Engineer: An exposed phenylalanine sits midway along a helix of PHD finger protein 21A, and a nanobody is modelled around it.

The target sequence is: MELQTLQEALKVEIQVHQKLVAQMKQDPQNADLKKQLHELQAKITALSEKQVGKLGIFLTHVLKICLLQATKTTAKSFLV

The starting nanobody is: QVQLVETGGGLVQAGGSLRLSCAASGRSISNDFIAWFRQAPGTEREFVALIGSGGTDSYADSVKGRFVISRDNDKNMAYLQMNSLKSEDTAIYYCGAFKFDYERFLPAEGMVQYWGQGTQVTVSS

The predicted pose of the binder on its target:
Amino acid sequence: MELQTLQEALKVEIQVHQKLVAQMKQDPQNADLKKQLHELQAKITALSEKQVGKLGIFLTHVLKICLLQATKTTAKSFLV
Amino acid sequence: QVQLVETGGGLVQAGGSLRLSCAASGRSISNDFIAWFRQAPGTEREFVALIGSGGTDSYADSVKGRFVISRDNDKNMAYLQMNSLKSEDTAIYYCGAFKFDYERFLPAEGMVQYWGQGTQVTVSS
């Protein structure tokens, strides 16, 4: 996969992730949204792992932390 | 701007341990990602460990289970505890601090902008 095409795909999926997190804040008990969020996080991780080289490895680790951190904030919102 | 100084390197026998420190000045790094990279002669700088502002950590496969990254935001410090050291861990170790805005995702432009001088770690067999 060409690097430019991969980065464009990642950008799109990260934007979808942001929209799903916003929907989860409005409907925190929605099991379908929870499933979609988990599946999307796995898709973003898999796309990022296709980045070749040391920069791709580093970026994948950064993205994993960002995705996890967003999920933890959403979980705390469910408890309030 | 932030200035970073790495300390704690040295010569150690294989199987031994070292703890590296990363001291930041110029501004608080409490909201930053902190990363350790290393570079051996004749190689590219490679990722070692990463910790987010919330304390979530991540590691390169080659060091997972042996190295532990941590931070002390009150002291503006980060640390790398290195255990079960191998000769392959011999390198100059660098810490970096950066902000990352994944909402806009800027893979080349949003990365670490500044590094310290590094600290040498030498693992003898």

With each chain numbered sequentially, antibody schemes aside, what does the site look like?

Analyst: That residue, target F58, lies against binder F37, F47, F98, M111 and V112. CDR2 covers target H61 and I65, while CDR3 reaches L10, I14 and Q18 on another helix. Every structure and effect here comes from computation, not measurement. The best design so far is the parent for each variant.

Engineer: In CDR3, E103 rests on target Q18, and F105 on L10, I14 and L63. Any predicted binding penalty from E103L/F105I?

Analyst: None predicted, and no bonus either, so the parent stays. L103 still meets target Q18, and I105 keeps L10 and I14 but loses L63. Neither the charge nor the ring seems essential here.

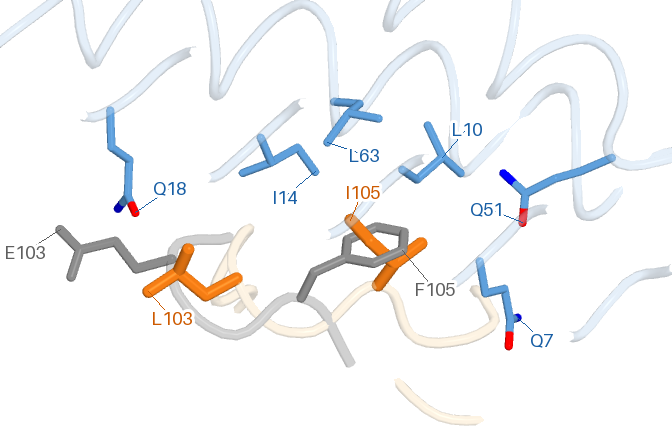
E103L/F105I near target L10, I14, Q18 and L63, with old side chains gray, new ones orange and target residues blue. Each close-up shows one of several predicted models, with close polar atoms joined by dashes; a bond that most other predictions lack is treated as absent in the text.

Engineer: In CDR2, S53 grazes target Q69 and D57 grazes I65. Tell me whether S53N/D57T is predicted to bind better or worse than the parent.

Analyst: Better, by prediction, and it becomes the parent. N53 hydrogen-bonds to target Q69, while T57 remains peripheral. The longer amide plausibly reaches a partner that serine misses, though the mutations aren't separated.

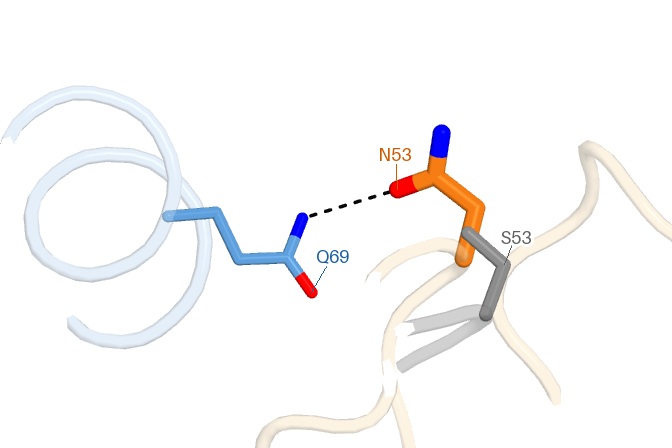
S53N beside target Q69.

Engineer: Binder N53 has that bond, and S58, also in CDR2, hydrogen-bonds to target H61 and touches I65. Tell me if N53K/S58H compromises predicted binding.

Analyst: Yes, severely in the model, which finds no convincing complex. Either larger side chain might disrupt a close polar contact.

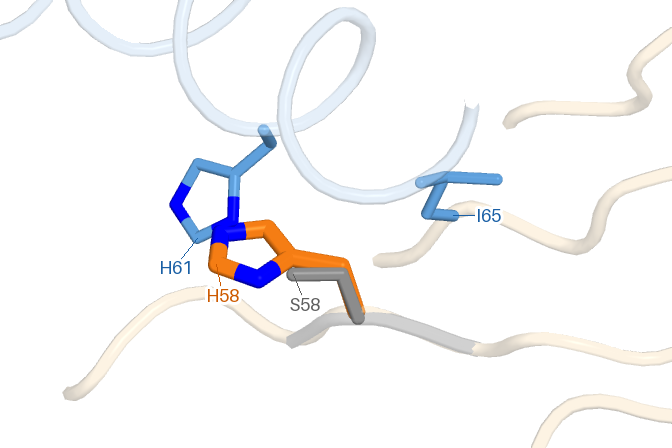
S58H overlaid on the parent's pose, with target H61 and I65.

Engineer: In CDR3, Y102 lies on target I14 and Q18. L106 contacts L10 and K11, its backbone bonding to Q7. Is Y102K/L106F predicted to bind more strongly?

Analyst: No, it is predicted to bind more weakly, with no reliable placement. Lysine may cover target I14 poorly, or phenylalanine may crowd the helix.

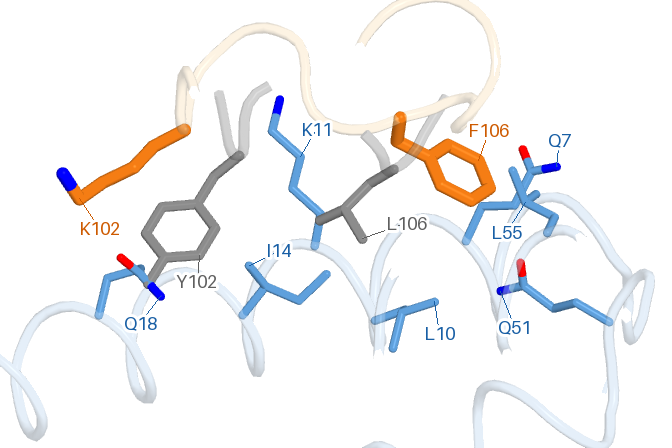
Y102K/L106F near target Q7, L10, K11, I14 and Q18.

Engineer: A108 in CDR3 only brushes target L55. Is the A108G variant expected to bind less well than the parent?

Analyst: No, much better binding is expected, and this is the new parent. G108 sits lightly by target V52, L55 and F58. Binder F37 gains L55, L50 gains F58, and the G55 backbone bonds to Q69, although binder E46 loses its salt bridge to target K54. Removing the methyl probably lets the loop settle more snugly.

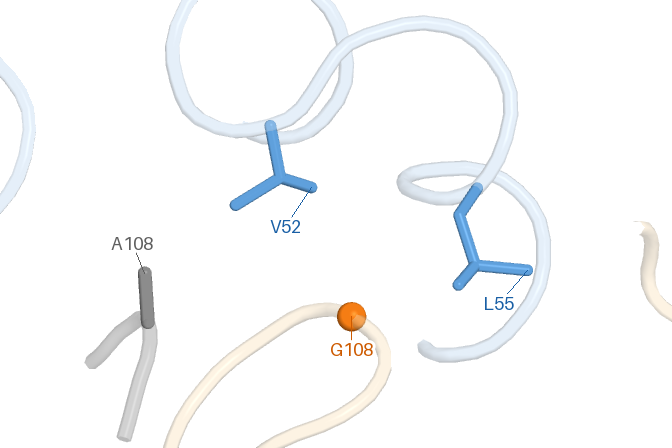
A108G near target V52 and L55, with the old binder overlaid on the new pose.

Engineer: Binder F105 now touches target L10, I14 and L59. Could F105L give a tighter hold in the model?

Analyst: No, the predicted hold is far looser. L105 retains only target I14, and binder F100 loses L59. In this parent, the smaller side chain may leave the space between the helices underfilled.

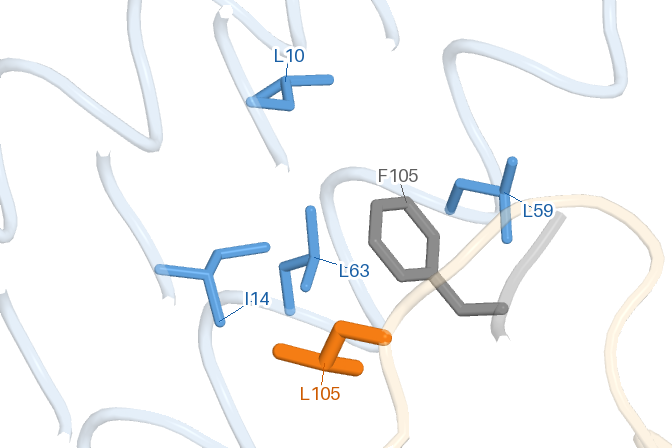
F105L among target L10, I14, L59 and L63.

Engineer: G52 in CDR2 skims target I65 and Q69. Any penalty from G52L?

Analyst: Yes, a large predicted penalty, and the docking becomes uncertain. There is probably no room for leucine where this loop approaches the helix.

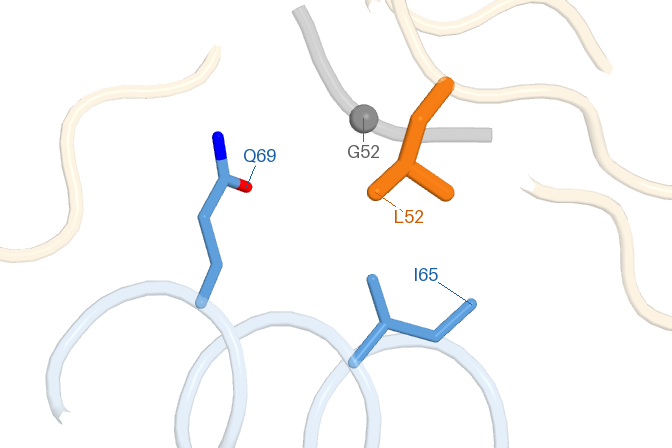
G52L beside target I65 and Q69.

Engineer: Binder Y102 now contacts target I14, Q18 and L63 and hydrogen-bonds to H17, while G108 lies near V52, L55 and F58. How does the predicted binding of Y102L/G108T compare with the parent's?

Analyst: It is much worse, as modelled. L102 keeps target I14 and Q18 and adds C66 and L67, but cannot bond to H17. T108 makes no stable contact, and binder F37 and L50 surrender their recent gains. Either the missing hydroxyl or the added bulk could be responsible.

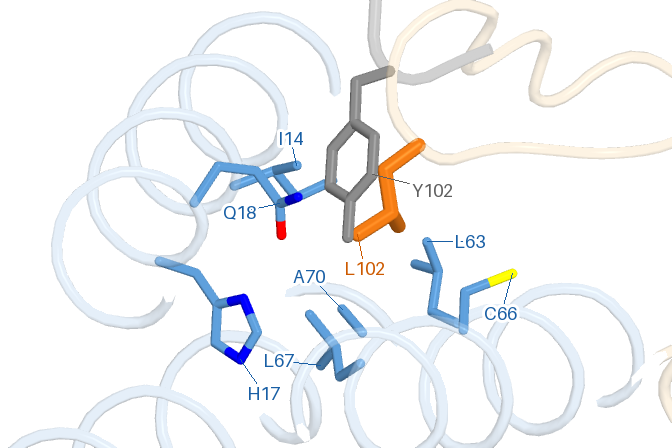
Y102L among target I14, H17, Q18, L63, C66 and L67.

Engineer: The backbone of G54 in CDR2 bonds to target Q69. Does G54D compromise modelled binding?

Analyst: No, predicted binding is intact but about equal, so the parent stands. D54 keeps that bond and forms a salt bridge with target K72, while binder G55 and T56 lose contact with Q69. The gains and losses may cancel.

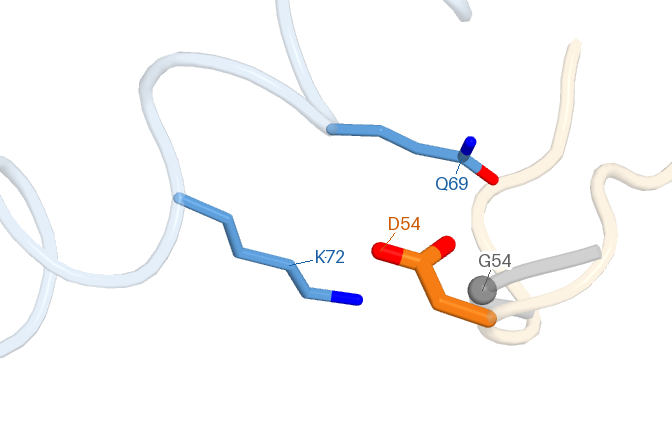
G54D with target Q69 and K72.

Engineer: I51 in CDR2 hardly reaches target I65, and F100 in CDR3 spans L59, V62, L63 and C66. Is I51V/F100I predicted to bind more strongly?

Analyst: No, it appears far weaker in the prediction. V51 stays marginal, and I100 retains only target C66. Losing the ring's broad hydrophobic coverage is the likelier cause, though it isn't isolated.

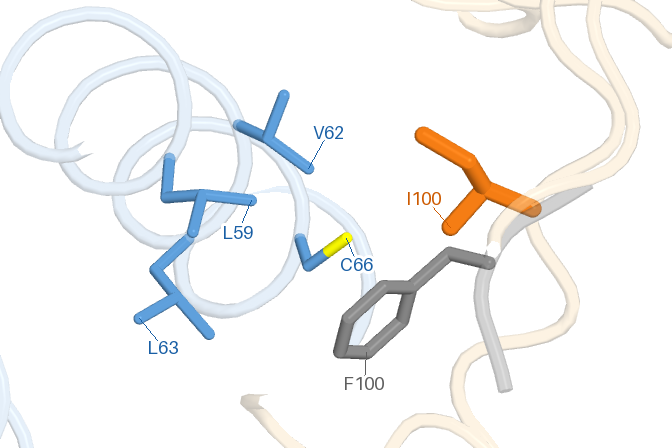
F100I near target L59, V62, L63 and C66.

Engineer: L50 in CDR2 nestles among target F58, H61, V62 and I65. Would L50F be expected to bind less well?

Analyst: Yes, much weaker binding is predicted, with no trustworthy pose. Leucine seems to fill this enclosed space already, so a rigid ring probably overpacks it.

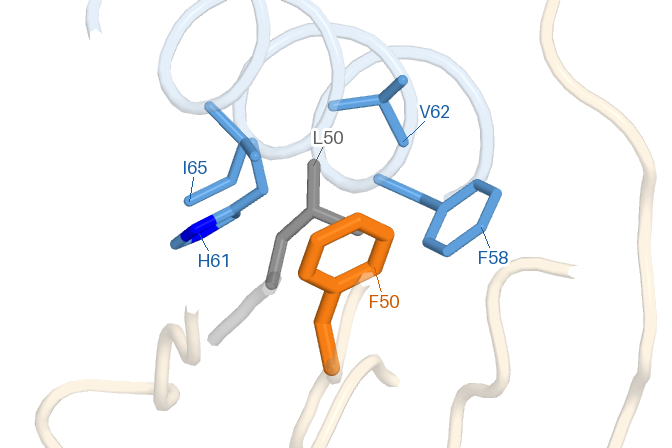
L50F among target F58, H61, V62 and I65.

Engineer: P107 in CDR3 sits against target L10 and V52. Could P107T tighten the modelled hold?

Analyst: No, the computed hold is much looser. T107 merely grazes target Q7, while binder F100 loses L59 and E109 loses L55. Proline likely supplies both a nonpolar surface and a bend that positions its neighbours.

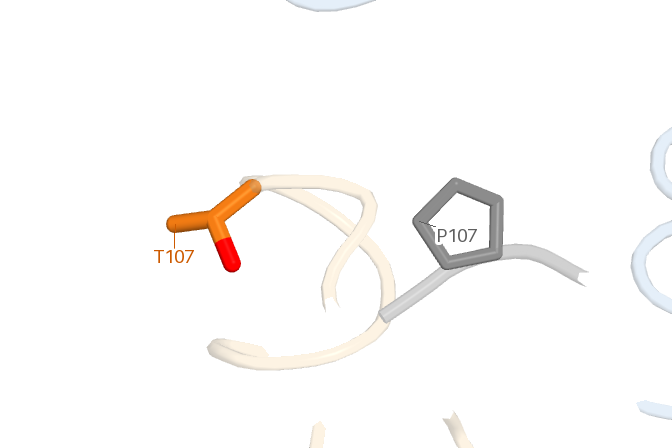
P107T, with the old binder overlaid on the new pose and no target residue close enough to draw.

Engineer: Binder S58 still bonds to target H61 and touches I65. Any penalty from S58N?

Analyst: Yes, a heavy one in the prediction, which settles on no clear arrangement. Asparagine can hydrogen-bond too, so size is the likelier problem, consistent with the earlier histidine variant.

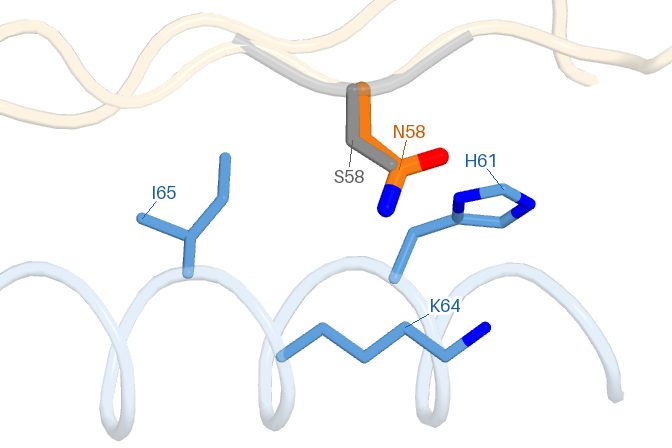
S58N overlaid on the parent's pose, with target H61, K64 and I65.

Engineer: Binder Y102 holds target I14, H17, Q18 and L63, and G108 skirts V52, L55 and F58. Tell me how Y102D/G108N is predicted to fare against the parent.

Analyst: Far worse, by prediction, with the pose unresolved. Aspartate would put a charge against nonpolar residues, and asparagine adds bulk where glycine is favored. Either could suffice.

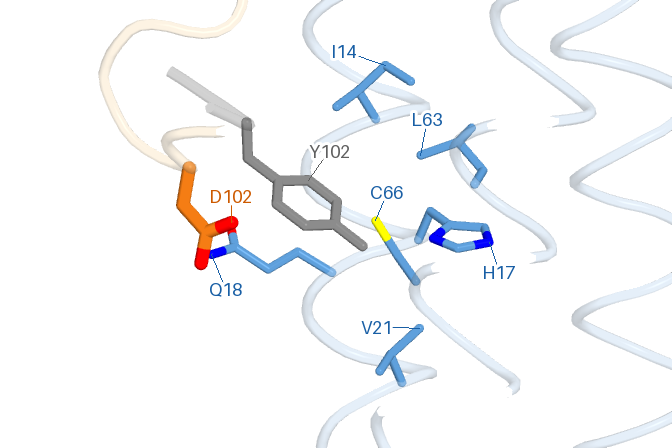
Y102D overlaid on the parent's pose, with target I14, H17, Q18 and L63.

Engineer: In CDR2, N53 bonds to target Q69, and T56 contacts I65, L68 and Q69. Tell me if N53S/T56F compromises computed binding.

Analyst: Yes, modelled binding drops sharply. S53 loses the bond, and F56 trades target I65 for K72. The whole binder shifts, taking P107 off target L10 and V52. The ring may pry it out of position, but the lost bond could also matter.

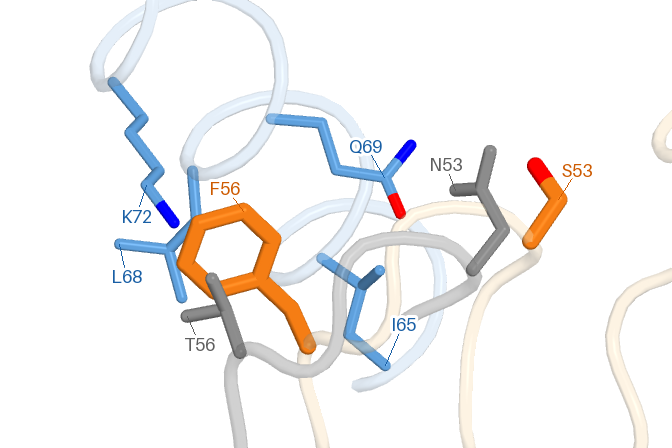
N53S/T56F near target I65, L68, Q69 and K72.

Engineer: Binder N53 pairs with target Q69, and F105 covers L10, I14 and L59. Is N53D/F105L predicted to bind more strongly?

Analyst: Yes, it appears stronger in the prediction and becomes the parent. D53 keeps the bond, L105 touches target I14 and L59, and binder Y102 and P107 gain C66 and S48 respectively. F105L alone was strongly unfavorable on the same parent, so its effect depends on D53. The contacts don't explain this coupling between loops.

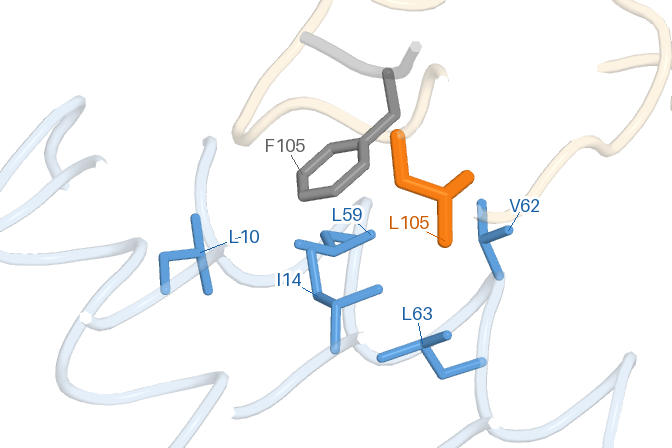
F105L among target L10, I14, L59, V62 and L63.

Engineer: Starting from those contacts, binder D53 on target Q69 and L105 on I14 and L59, is D53I/L105F expected to bind less well?

Analyst: Yes, far weaker binding is predicted, with no dependable docking. This is the previous parent with isoleucine replacing N53, which points to position 53. A branched hydrocarbon cannot hydrogen-bond to target Q69 and may crowd it.

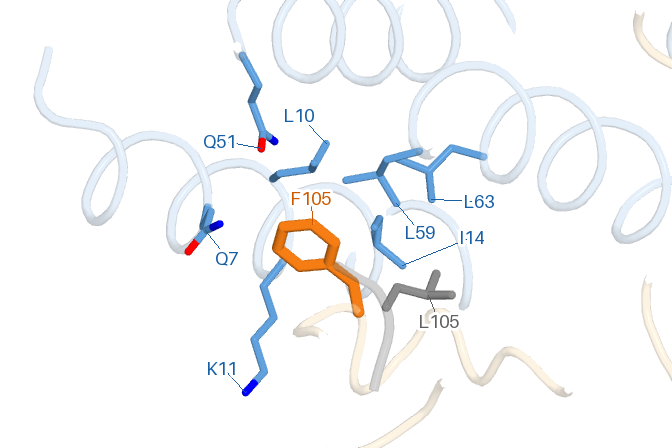
L105F near target L10, I14, L59 and L63.

Engineer: Binder D53 bonds to target Q69, and Y59 in CDR2 scarcely meets H61. Could D53A/Y59F give a tighter predicted hold?

Analyst: No, a far looser one is predicted, and the placement is uncertain. Alanine's inability to make that bond is the likelier cause, though the lost tyrosine hydroxyl may contribute.

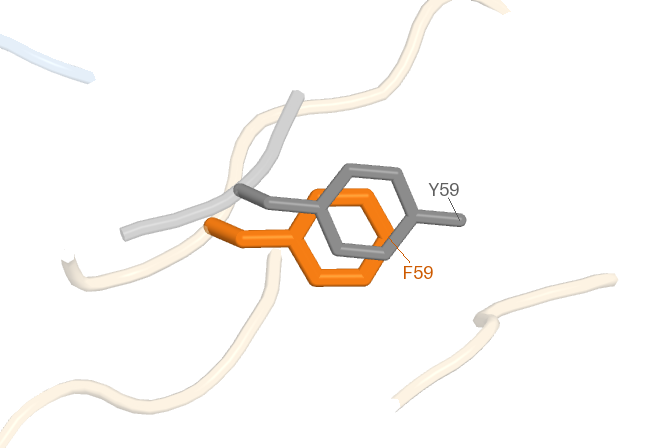
Y59F, with no target residue close enough to draw.

Engineer: Which design comes out best overall?

Analyst: The one carrying S53D/D57T/F105L/A108G relative to the start. It is predicted to bind far better, with a confidently modelled interface.

Its sequence is: QVQLVETGGGLVQAGGSLRLSCAASGRSISNDFIAWFRQAPGTEREFVALIGDGGTTSYADSVKGRFVISRDNDKNMAYLQMNSLKSEDTAIYYCGAFKFDYERLLPGEGMVQYWGQGTQVTVSS

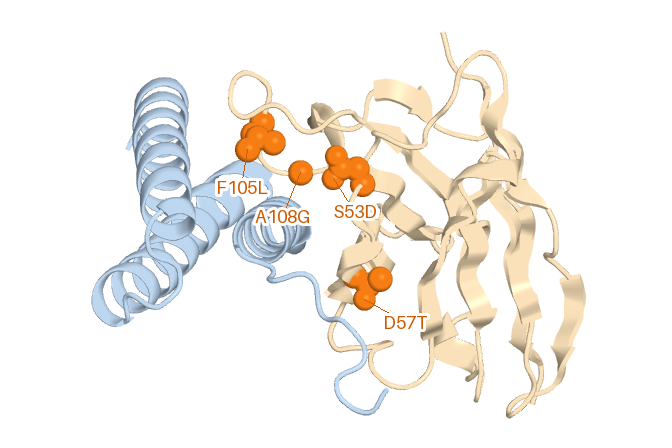
The final complex, with the target pale blue, the binder pale orange and side chains differing from the start as orange spheres.

Engineer: What does this target want from a binder?

Analyst: The predictions favor a close hydrophobic fit around target F58 and V62, carried by binder F37, F47, F98, F100, M111 and V112, with leucine at 50. Target H61 suits the small hydroxyl of binder S58, and target Q69 suits aspartate or asparagine at 53, backed by CDR2 backbone bonds.

In CDR3, they favor tyrosine at 102 against target I14 and H17, proline at 107 and glycine at 108. Position 105 suits a hydrophobic side chain, with leucine favored only alongside D53.

They argue against extra bulk at binder 50, 52 and 58 and against losing P107. Less certainly, since those mutations came paired, avoid enlarging 56 or 108, making 53 nonpolar, or removing the rings at 100 and 102.